Designing an antibody Fv against a glycine cleavage system H protein

The surface this antibody covers is rich in acidic side chains, with hydrophobic patches and a lysine among them, and it spans strands, loops and helices. It belongs to the probable glycine cleavage system H protein of Natronomonas pharaonis.

Target sequence: MSFDVPADRRYLESHEWAQPDDDVVRVGITDFAQDELGDIVFVELPSVGDRIEHEAEFGVIESIKAVSDLYAPVSGEVVAVNDDLEDAPELVNDDPFGDGWLLEVEADGDDYESLLTADEYEAQIA

Starting heavy and light variable domains: VH: QVELVQSGAEVKKPGESLKISCKGSGYTFKNYHTGWVRQAPGKGLEWMGIINVLYLKTRYSPSFQGQVTISADKSISTAYLQWSSLKASDTAMYYCARAMSPIVPNAFDYWGQGTLVTVSS VL: DIALTQPASVSGSPGQSITISCTGTSSDVGRYMVVSWYQQHPGKAPKLMIYEDSERPSGVSNRFSGSKSGNTASLTISGLQAEDEADYYCSSLARSTQSLVFGGGTKLTVL

Predicted complex (target, then binder):
């Protein structure tokens, strides 16, 4: 099976993506990750104002198969969370790179440049 | 080919420390969870805990929390199970196993050969 | 109470089909209780036979099938053979502790 891996963002080895947009970085999980997890039933996210740290857990994602930690691709202050996931966690399955986004952070370091490119990530999941 | 090779059998006395190992090969070790399972003589299987090797995050089964330490060294593709003070009730076969999925650690398809630990005074 | 309950033993004759049950306790054994099954022969490491309720790993005979209804998973072995004589364990996630559990195990005897 071939998974979508957009080239406009970078990836953590733990299957989270980071997409820069002006002053914020949007974070989600990949198409590969949502497929492996199966139906998402709950996402536990930090609050706006909380800080997350590169490669540290920031939340939890629950599916019919597992409860998995979410790891931060970049460090920074959380400035938005996707409130739609409270009532519609399946957005993570349906549109992992779009409406299934998890949170946005004001990144305060150079962590993005250390992340995997789309080609590098695609090689990891091949 | 995927393989998990465990350290050899141990004969110990109560109160002694012990660290046993599980070396993975034939795959990118850090990208998969590794689990530890206990089987006391004549008894069933018990999950002890799992480790996310990538970030060294460990989740213990409740009855083993605080009783053992699970750790890993990514640079040598090795997971560890460690006791600070062994009890006679720690006498068992110990298996390591690799999760089938790099993301979902709910099924384990490759297993080590087992390490027999005997604790007697 | 986080437990997976299996019968202590089951038996069958060569060529028959047998079923081993695995029943989760209520609400804490994961909302959807995806179940795996392992076979263990004496002195050997466990072998994964079924994952995600009904999927077979490569190399596992199609005589082994898994299903789940409600809180009960079932492993069915058709065309029973002498080498199927082993211990069988179900396993699943306990959501409240975010940890895996095994059932108590079932000894299959082929008569």
């Amino acid at each position: 099976m071939s998974f979508d891996v957009p080239a406009d963002r970078r990836y953590l080895e733990s299957h989270e993506w980071a997409q820069p947009d002006d002053d914020v970085v949007r974070v989600g999980i990949t198409d590969f990750a949502q497929d492996e997890l199966g139906d998402i039933v709950f996402v536990e996210l930090p609050s706006v104002g909380d800080r997350i740290e590169h490669e540290a857990e920031f939340g939890v994602i629950e599916s019919i198969k597992a409860v998995s930690d979410l790891y931060a691709p970049v460090s920074g202050e959380v400035v938005a969370v996707n409130d739609d996931l409270e009532d519609a966690p399946e957005l993570v399955n349906d549109d992992p790179f779009g409406d299934g986004w998890l949170l946005e952070v004001e990144a305060d370091g150079d962590d993005y440049e250390s992340l995997l490119t789309a080609d590098e990530y695609e090689a990891q999941i091949a | 080919q995927v393989e998990l090779v465990q350290s050899g059998a141990e004969v110990k006395k109560p109160g002694e420390s012990l660290k046993i190992s599980c070396k993975g090969s034939g795959y990118t070790f850090k990208n998969y969870h590794t689990g530890w399972v206990r089987q006391a003589p004549g008894k069933g299987l018990e999950w002890m805990g799992i480790i996310n090797v990538l970030y060294l995050k460990t989740r213990y089964s409740p009855s083993f929390q605080g009783q053992v330490t699970i750790s890993a060294d990514k640079s040598i593709s090795t997971a560890y199970l460690q006791w600070s003070s062994l009890k006679a009730s720690d006498t068992a076969m110990y298996y390591c196993a690799r999760a089938m999925s790099p993301i979902v650690p709910n099924a384990f398809d490759y297993w080590g050969q087992g390490t027999l630990v005997t604790v007697s005074s | 109470d986080i437990a997976l309950t299996q019968p202590a033993s089951v038996s069958g004759s060569p060529g028959q089909s047998i079923t081993i049950s695995c029943t989760g306790t209520s609400s804490d054994v994961g909302r959807y209780m995806v179940v795996s099954w392992y076979q263990q022969h004496p002195g050997k490491a466990p072998k994964l036979m079924i994952y995600e309720d009904s999927e077979r790993p490569s190399g596992v005979s199609n005589r082994f099938s898994g299903s789940k209804s409600g809180n009960t998973a079932s492993l069915t072995i058709s065309g029973l053979q002498a080498e199927d004589e082993a211990d069988y364990y179900c396993s699943s996630l306990a959501r409240s502790t975010q940890s895996l559990v095994f059932g108590g195990g079932t000894k299959l005897t082929v008569l």

All structures, and all judgments of whether a substitution strengthens, weakens or preserves binding, are computed rather than measured. Numbering runs sequentially along each chain, not by an antibody scheme. Binder residues are marked heavy or light, and unmarked numbered residues belong to the target. Each design is made from, and compared with, the best one so far, called the parent sequence.

What does heavy N52V + K57N do? In CDR-H2, heavy Asn52 only grazes Tyr71, while heavy Lys57 forms salt bridges with Glu57 and Asp69. Predicted affinity is about the same, so the parent sequence stays. The valine also just grazes Tyr71, and the new asparagine hydrogen-bonds to Asp69 and Tyr71, which may make up for the lost charge pairs.

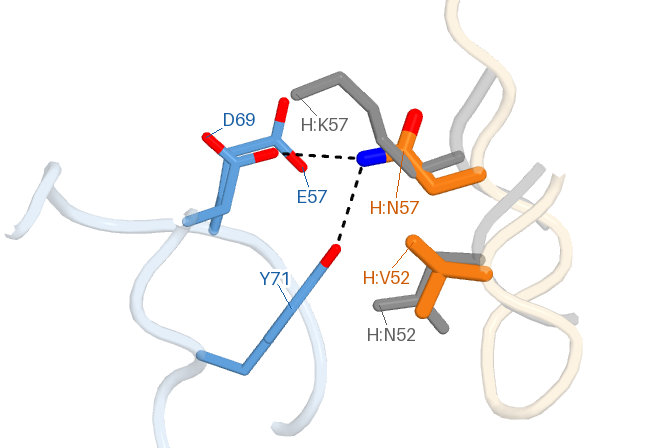
Heavy N52V + K57N near Glu57, Asp69 and Tyr71, with old side chains in gray, new ones in orange and target residues in blue. In every panel, a dashed line is a polar contact in that particular model; the text counts only contacts that most of the models share.

How does heavy L54H + P105L fare? Heavy Leu54 in CDR-H2 rests against Glu13 and Ser14, and heavy Pro105 in CDR-H3 brushes Ala66. The modelled interface holds level, and the pair is not kept. Histidine hydrogen-bonds to Glu13, but heavy Lys30 loses its salt bridge there, plausibly an even trade. The new leucine finds no lasting contact.

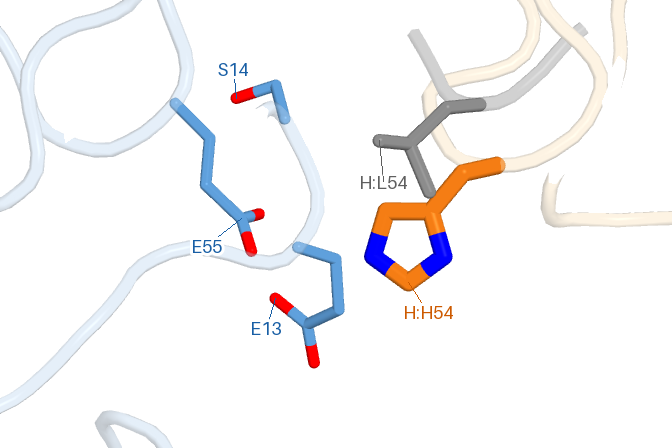
Heavy L54H beside Glu13, Ser14 and Glu55.

What follows from heavy N31D + light Y32T? Heavy Asn31 in CDR-H1 scarcely reaches Gln124, and light Tyr32 in CDR-L1 scarcely reaches Ile64. Predicted binding hardly moves, and the parent sequence stands. Both replacements remain just as marginal, which probably explains the lack of effect.

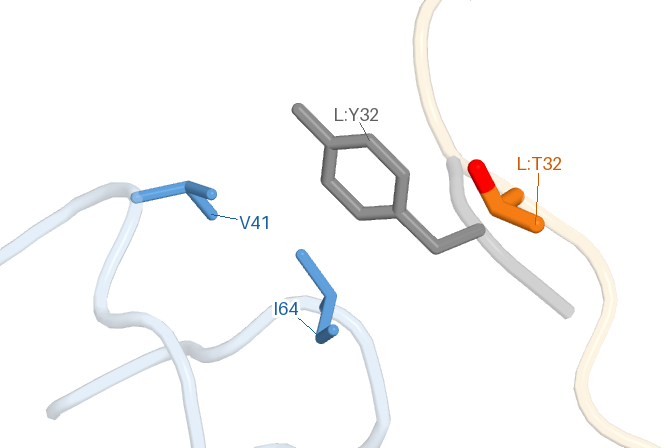
Light Y32T with Val41 and Ile64.

What happens in CDR-H3 with heavy S101R + I103T? Heavy Ser101 hydrogen-bonds to Glu36, and heavy Ile103 sits among His15, Phe32, Ala33, Glu36 and Leu37. The design is predicted to bind about as well and is set aside. Arginine forms a salt bridge with Glu36 but approaches the positive Lys65. Threonine gives up Phe32 and Leu37 while adding hydrogen bonds to Glu36 and, through its backbone, Ser68. Gains and costs appear to cancel.

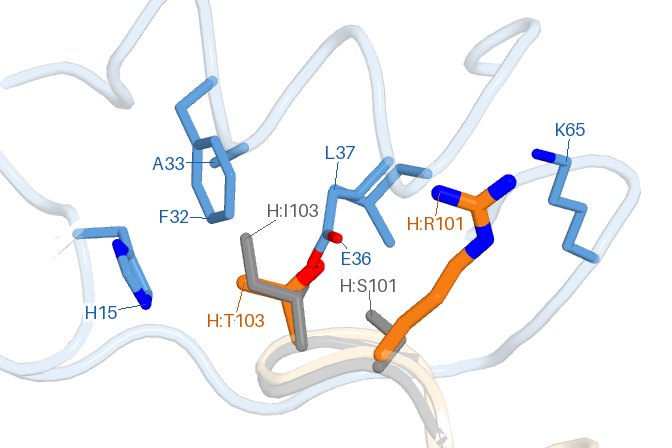
Heavy S101R + I103T among His15, Phe32, Ala33, Glu36, Leu37 and Lys65.

How does light V34L + E52W compare? Light Val34 in CDR-L1 and light Glu52 in CDR-L2 both lie against Lys65, the glutamate forming a salt bridge with it. Predicted affinity is essentially unchanged, and neither substitution is retained. Both new side chains touch Lys65 and the leucine also reaches Ile64, so added packing may offset the missing salt bridge.

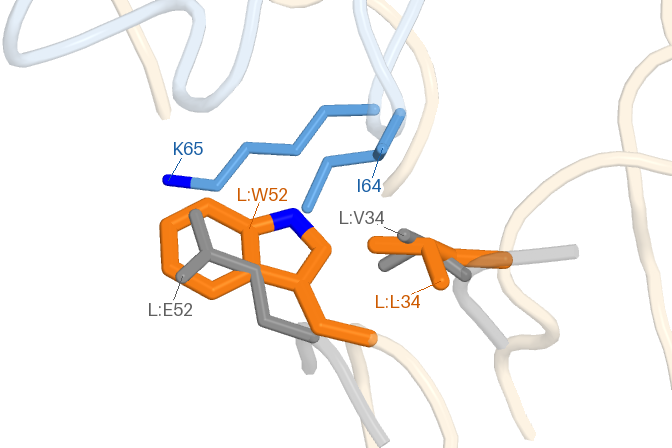
Light V34L + E52W next to Ile64 and Lys65.

What comes of heavy S101V + V104R? Heavy Ser101 has its hydrogen bond to Glu36, and heavy Val104 nestles against Glu36, Leu37, Lys65 and Ala66. The modelled interface deteriorates sharply, and the design is dropped. The new valine cannot replace the serine's hydrogen bond. Arginine bonds to the backbone of Glu36 but places a positive charge beside Lys65. Repulsion without a compensating salt bridge is a likely cause, though either substitution could contribute.

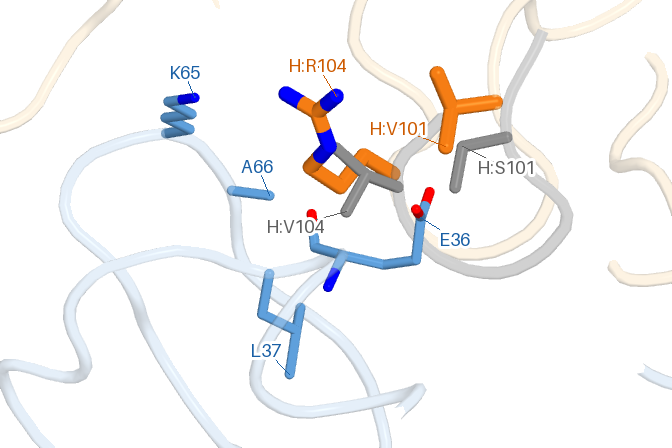
Heavy S101V + V104R with Glu36, Leu37, Lys65 and Ala66.

What is the effect of heavy K57T + light R95H? Heavy Lys57 pairs with Glu57 and Asp69, and light Arg95 in CDR-L3 pairs with Glu62. The combination is predicted to diminish binding and is discarded. Threonine touches Glu57 and hydrogen-bonds to Tyr71, while histidine hydrogen-bonds to Glu62. Giving up salt bridges at both sites may cost too much on this acidic surface.

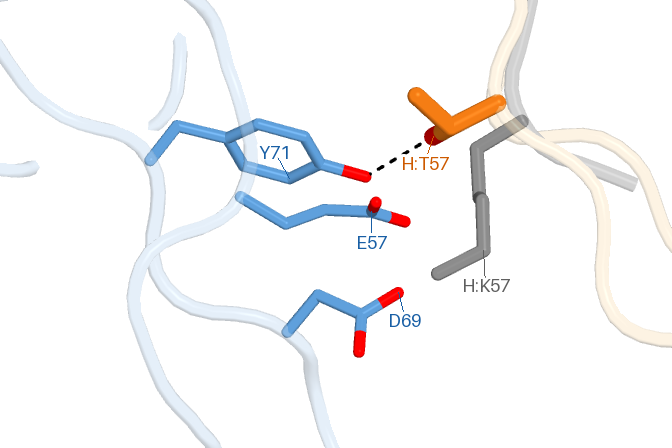
Heavy K57T beside Glu57, Asp69 and Tyr71.

Where does heavy N31S + K57F lead? Heavy Asn31 skims Gln124, and heavy Lys57 again starts paired with Glu57 and Asp69. Predicted affinity is lower, so the parent sequence remains. Serine makes no stable contact, and phenylalanine only brushes Asp69 and Tyr71. Like threonine at this position, and unlike the tolerated asparagine, it forms no polar bond with either acid, which may account for the decline.

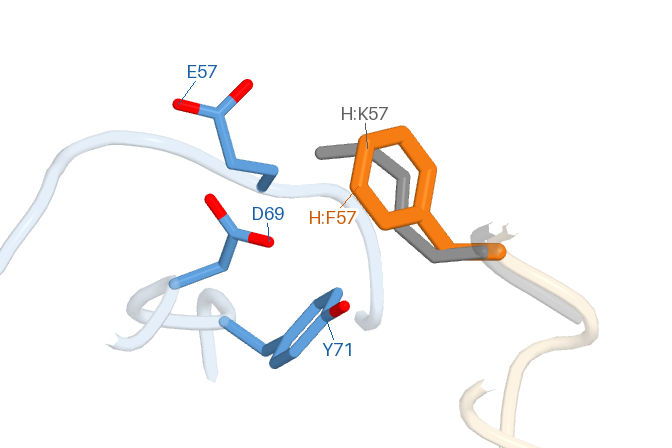
Heavy K57F with Glu57, Asp69 and Tyr71.

What does heavy P102Q + light L93Y change? Heavy Pro102 in CDR-H3 leans on Phe32, and light Leu93 in CDR-L3 on Ala66 and Val67. This design is predicted to bind better and becomes the parent sequence. Glutamine hydrogen-bonds to His15 and to both the side chain and backbone of Gln124. Tyrosine keeps the Ala66 contact and bonds to the backbone of Val67. These new hydrogen bonds probably help, although the two contributions cannot be separated here.

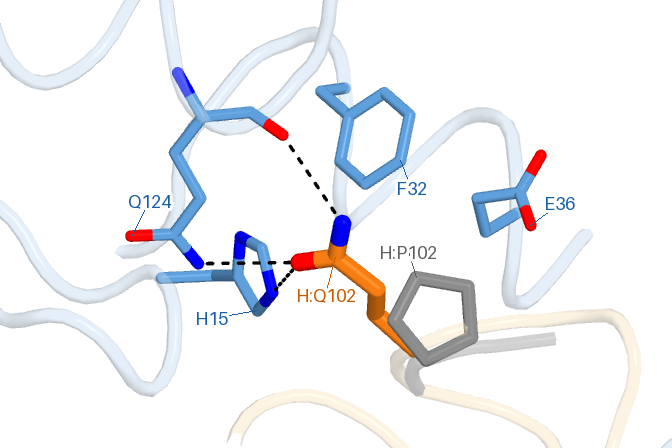
Heavy P102Q among His15, Phe32, Glu36 and Gln124.

How does heavy N52I + light R95W turn out? Heavy Asn52 is at the fringe of Tyr71, while light Arg95 has its Glu62 salt bridge and now also touches Val67. Predicted binding is much the same, and the pair is left behind. Isoleucine stays peripheral. Tryptophan spreads over Glu62 and the stretch from Ile64 to Val67, perhaps replacing charge attraction with surface contact.

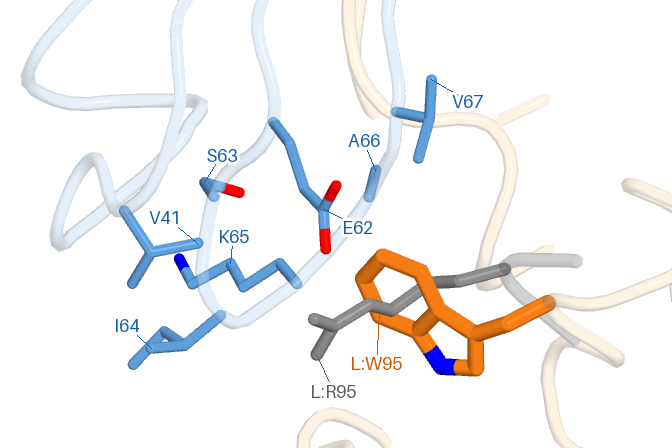
Light R95W with Val41 and the segment from Glu62 to Val67.

What results from heavy Y55N + I103T? Heavy Tyr55 in CDR-H2 covers Ser14, Glu55 and Tyr71, and heavy Ile103 occupies the patch around Phe32 and Leu37. The modelled interface deteriorates, so neither is adopted. Asparagine holds only Tyr71, and threonine bonds to Glu36 but leaves Phe32 and Leu37. Since heavy I103T is tolerated in an earlier pairing, the cost may come from losing packing at both sites together.

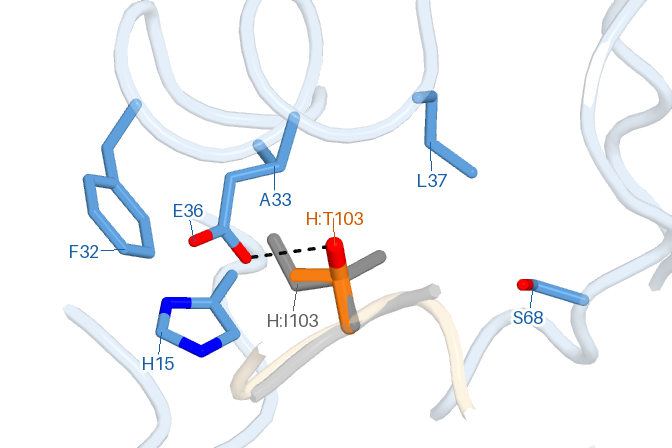
Heavy I103T among His15, Phe32, Ala33, Glu36, Leu37 and Ser68.

What happens with heavy N31Y + light Q98R? In this parent sequence heavy Asn31 lies against Gln124, and light Gln98 in CDR-L3 against Val67. Predicted affinity is higher, and both substitutions are carried forward. Tyrosine keeps Gln124 and extends to hydrogen-bond with Glu13. Arginine stays on Val67, bonds to its backbone and forms a salt bridge with Asp69. The likely benefit is that each longer side chain reaches an acid without abandoning its old partner.

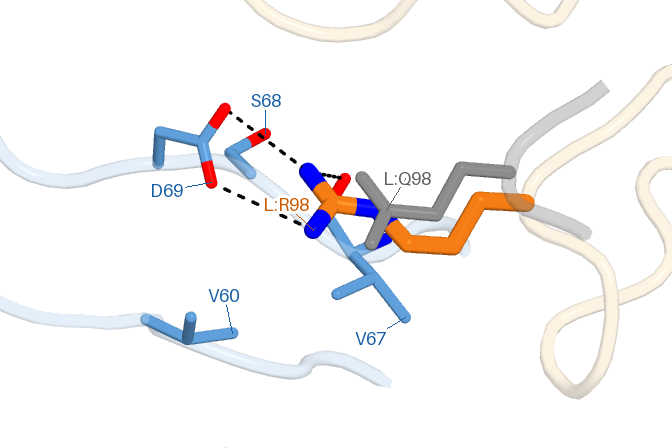
Light Q98R near Val60, Val67, Ser68 and Asp69.

How does heavy Y31F + light Y93M fare? Heavy Tyr31 hydrogen-bonds to Glu13, and light Tyr93 to the backbone of Val67. The design is predicted to bind about equally well, and the tyrosines stay. Both hydrogen bonds disappear, but phenylalanine still lies against Glu13 and Gln124, and methionine against Ala66. Packing may matter more than these bonds, or new CDR-H2 contacts with Leu12 and Tyr71 may compensate.

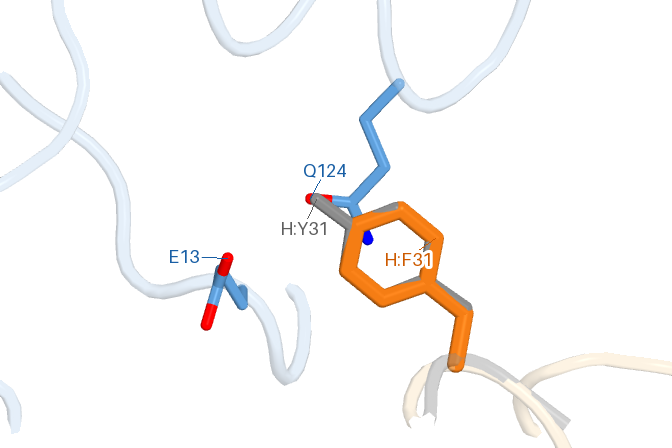
Heavy Y31F beside Glu13 and Gln124.

What does heavy Q102P + I103V do? Heavy Gln102 bonds to His15 and Gln124, and heavy Ile103 contacts His15, Phe32, Ala33, Glu36 and Leu37. The modelled interface is comparable, leaving the parent sequence in place. Proline returns to Phe32, while valine keeps all the isoleucine's partners except Ala33 and adds a backbone hydrogen bond to Ser68. The smaller hydrophobic side chain seems sufficient for this patch.

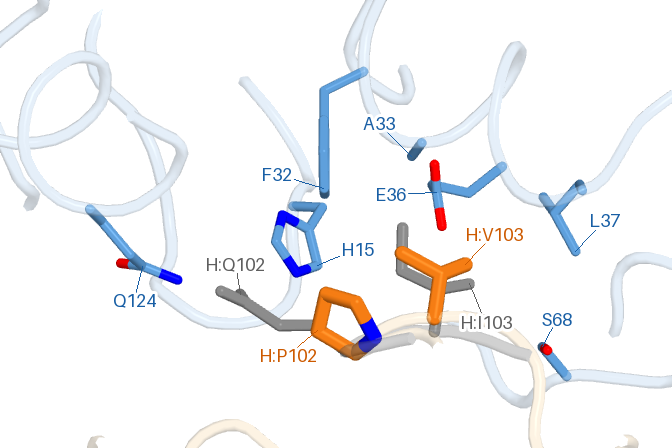
Heavy Q102P + I103V with His15, Phe32, Ala33, Glu36, Leu37, Ser68 and Gln124.

What comes of heavy Y55N + Q102H? Heavy Tyr55 hydrogen-bonds to Ser14 and touches Glu55 and Tyr71, while heavy Gln102 links His15 and Gln124. Predicted affinity stays roughly level, and the design is not taken up. Asparagine has only a hydrogen bond to Tyr71. Histidine settles against Phe32 and its backbone bonds to Glu36, which may help balance the losses.

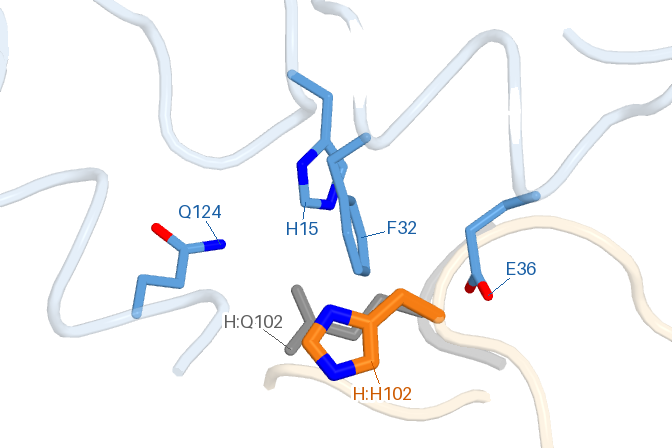
Heavy Q102H near His15, Phe32, Glu36 and Gln124.

How does heavy I103V + light R95H compare? Heavy Ile103 fills the Phe32 and Leu37 patch, and light Arg95 pairs with Glu62 and touches Val67. The modelled interface improves, making this the new parent sequence. Valine again loses only Ala33. Histidine hydrogen-bonds to Glu62 and the backbone of Ile64, and fits against Ile64, Ala66 and Val67. In the earlier design with heavy K57T it reaches only Glu62, so the gain may depend on the surrounding sequence, and neither substitution can be credited alone.

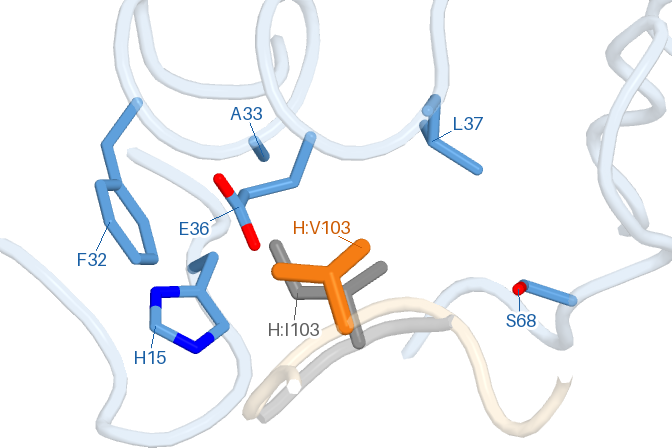
Heavy I103V among His15, Phe32, Ala33, Glu36, Leu37 and Ser68.

What follows from heavy Q102P + A107S? Heavy Gln102 still bonds to His15 and Gln124, while heavy Ala107, also in CDR-H3, has no consistent target contact. Predicted binding is little altered, and the parent sequence is retained. Serine likewise finds no partner, and proline rests on Phe32 once more, suggesting that this packing is worth about as much as the glutamine's hydrogen bonds.

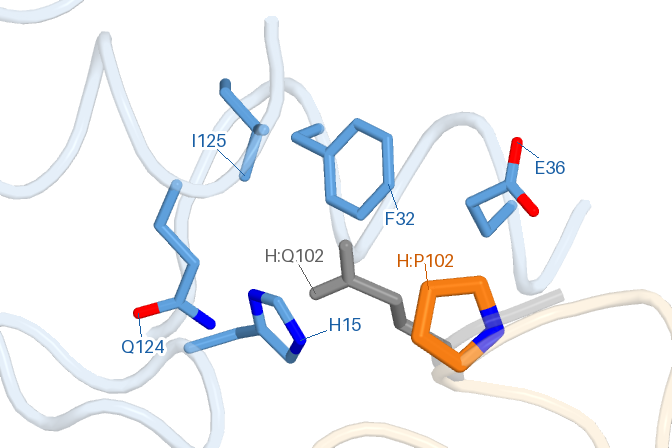
Heavy Q102P with His15, Phe32, Glu36, Gln124 and Ile125.

What is the effect of heavy Y31H + light R31Y? Heavy Tyr31 spans Glu13 and Gln124, whereas light Arg31 in CDR-L1 has no settled partner on the target. Predicted affinity is similar, so neither is kept. Histidine reproduces the packing and the hydrogen bond to Glu13, and the new light-chain tyrosine stays out of regular contact. One ring appears able to stand in for another at heavy position 31.

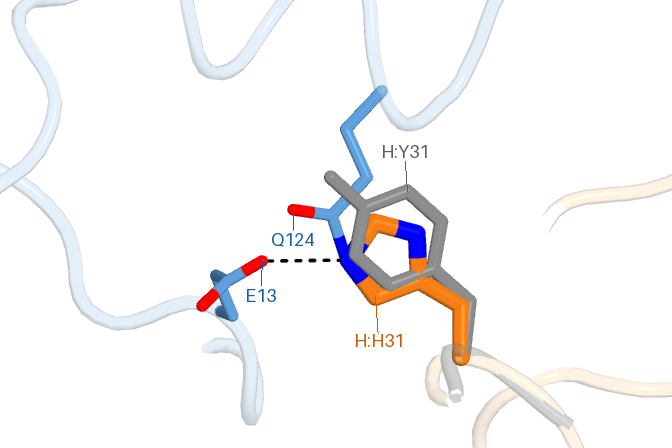
Heavy Y31H beside Glu13 and Gln124.

Where does heavy Y31Q + L54K lead? Heavy Tyr31 lies across Glu13 and Gln124, and heavy Leu54 against Glu13 and Ser14. The design is predicted to bind worse and is dropped. Glutamine still hydrogen-bonds to Glu13 but no longer packs against it. Lysine leaves Ser14 and forms salt bridges with Glu13 and Glu55. Exposed charge pairs compete with water and may not repay the lost packing, though the contacts alone do not settle this.

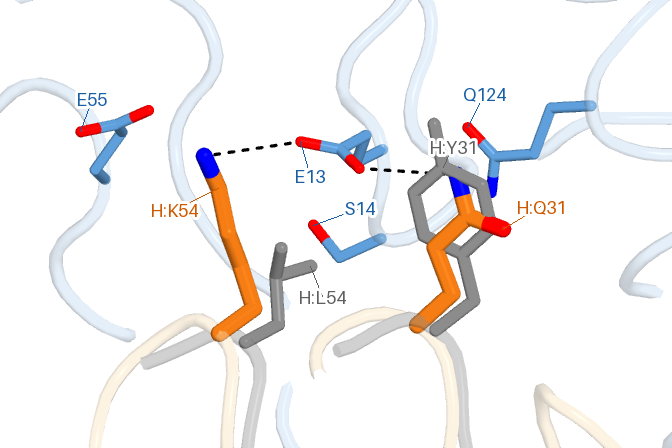
Heavy Y31Q + L54K with Glu13, Ser14, Glu55 and Gln124.

The best design overall carries heavy N31Y + P102Q + I103V and light L93Y + R95H + Q98R. It is predicted to bind far better than the starting antibody, and its interface is modelled with confidence.

Final sequences: VH: QVELVQSGAEVKKPGESLKISCKGSGYTFKYYHTGWVRQAPGKGLEWMGIINVLYLKTRYSPSFQGQVTISADKSISTAYLQWSSLKASDTAMYYCARAMSQVVPNAFDYWGQGTLVTVSS VL: DIALTQPASVSGSPGQSITISCTGTSSDVGRYMVVSWYQQHPGKAPKLMIYEDSERPSGVSNRFSGSKSGNTASLTISGLQAEDEADYYCSSYAHSTRSLVFGGGTKLTVL

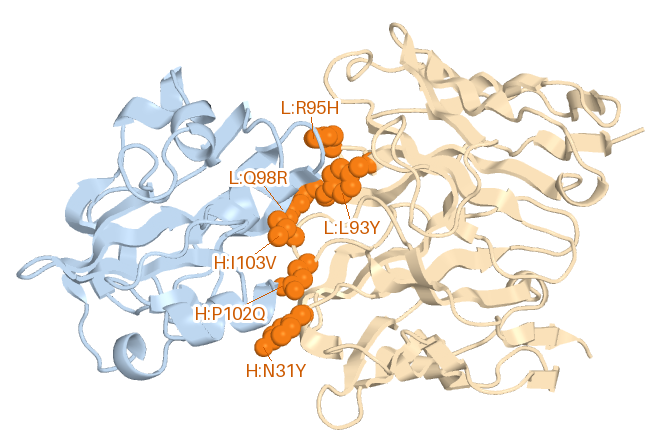
The whole final complex, with the target in pale blue, the binder in pale orange and side chains that differ from the start as orange spheres.

The predictions favor a binder that combines close packing with well-placed polar groups. In CDR-H3, compact hydrophobic residues at heavy positions 103 and 104 cover His15, Phe32, Leu37, Lys65 and Ala66, while heavy position 101 supplies a polar partner for Glu36. Heavy position 102 accepts glutamine, proline or histidine. Heavy position 31 suits an aromatic ring across Glu13 and Gln124, and nearby heavy Lys30, Leu54 and Tyr55 cover Glu13, Ser14, Glu55 and Tyr71 between them.

On the light chain, the favored arrangement has tyrosine or methionine at position 93 against Ala66, histidine at 95 along the stretch from Glu62 to Val67, and arginine at 98 reaching Asp69, with light Glu52 facing Lys65. Because the substitutions come in pairs, these preferences are inferences, as are the things to avoid. The predictions weigh most heavily against a positive charge at heavy position 104 combined with a nonpolar residue at 101. They also disfavor the designs with threonine or phenylalanine at heavy position 57, and those that trade packing for polar side chains at heavy positions 55 and 103 together, or 31 and 54 together.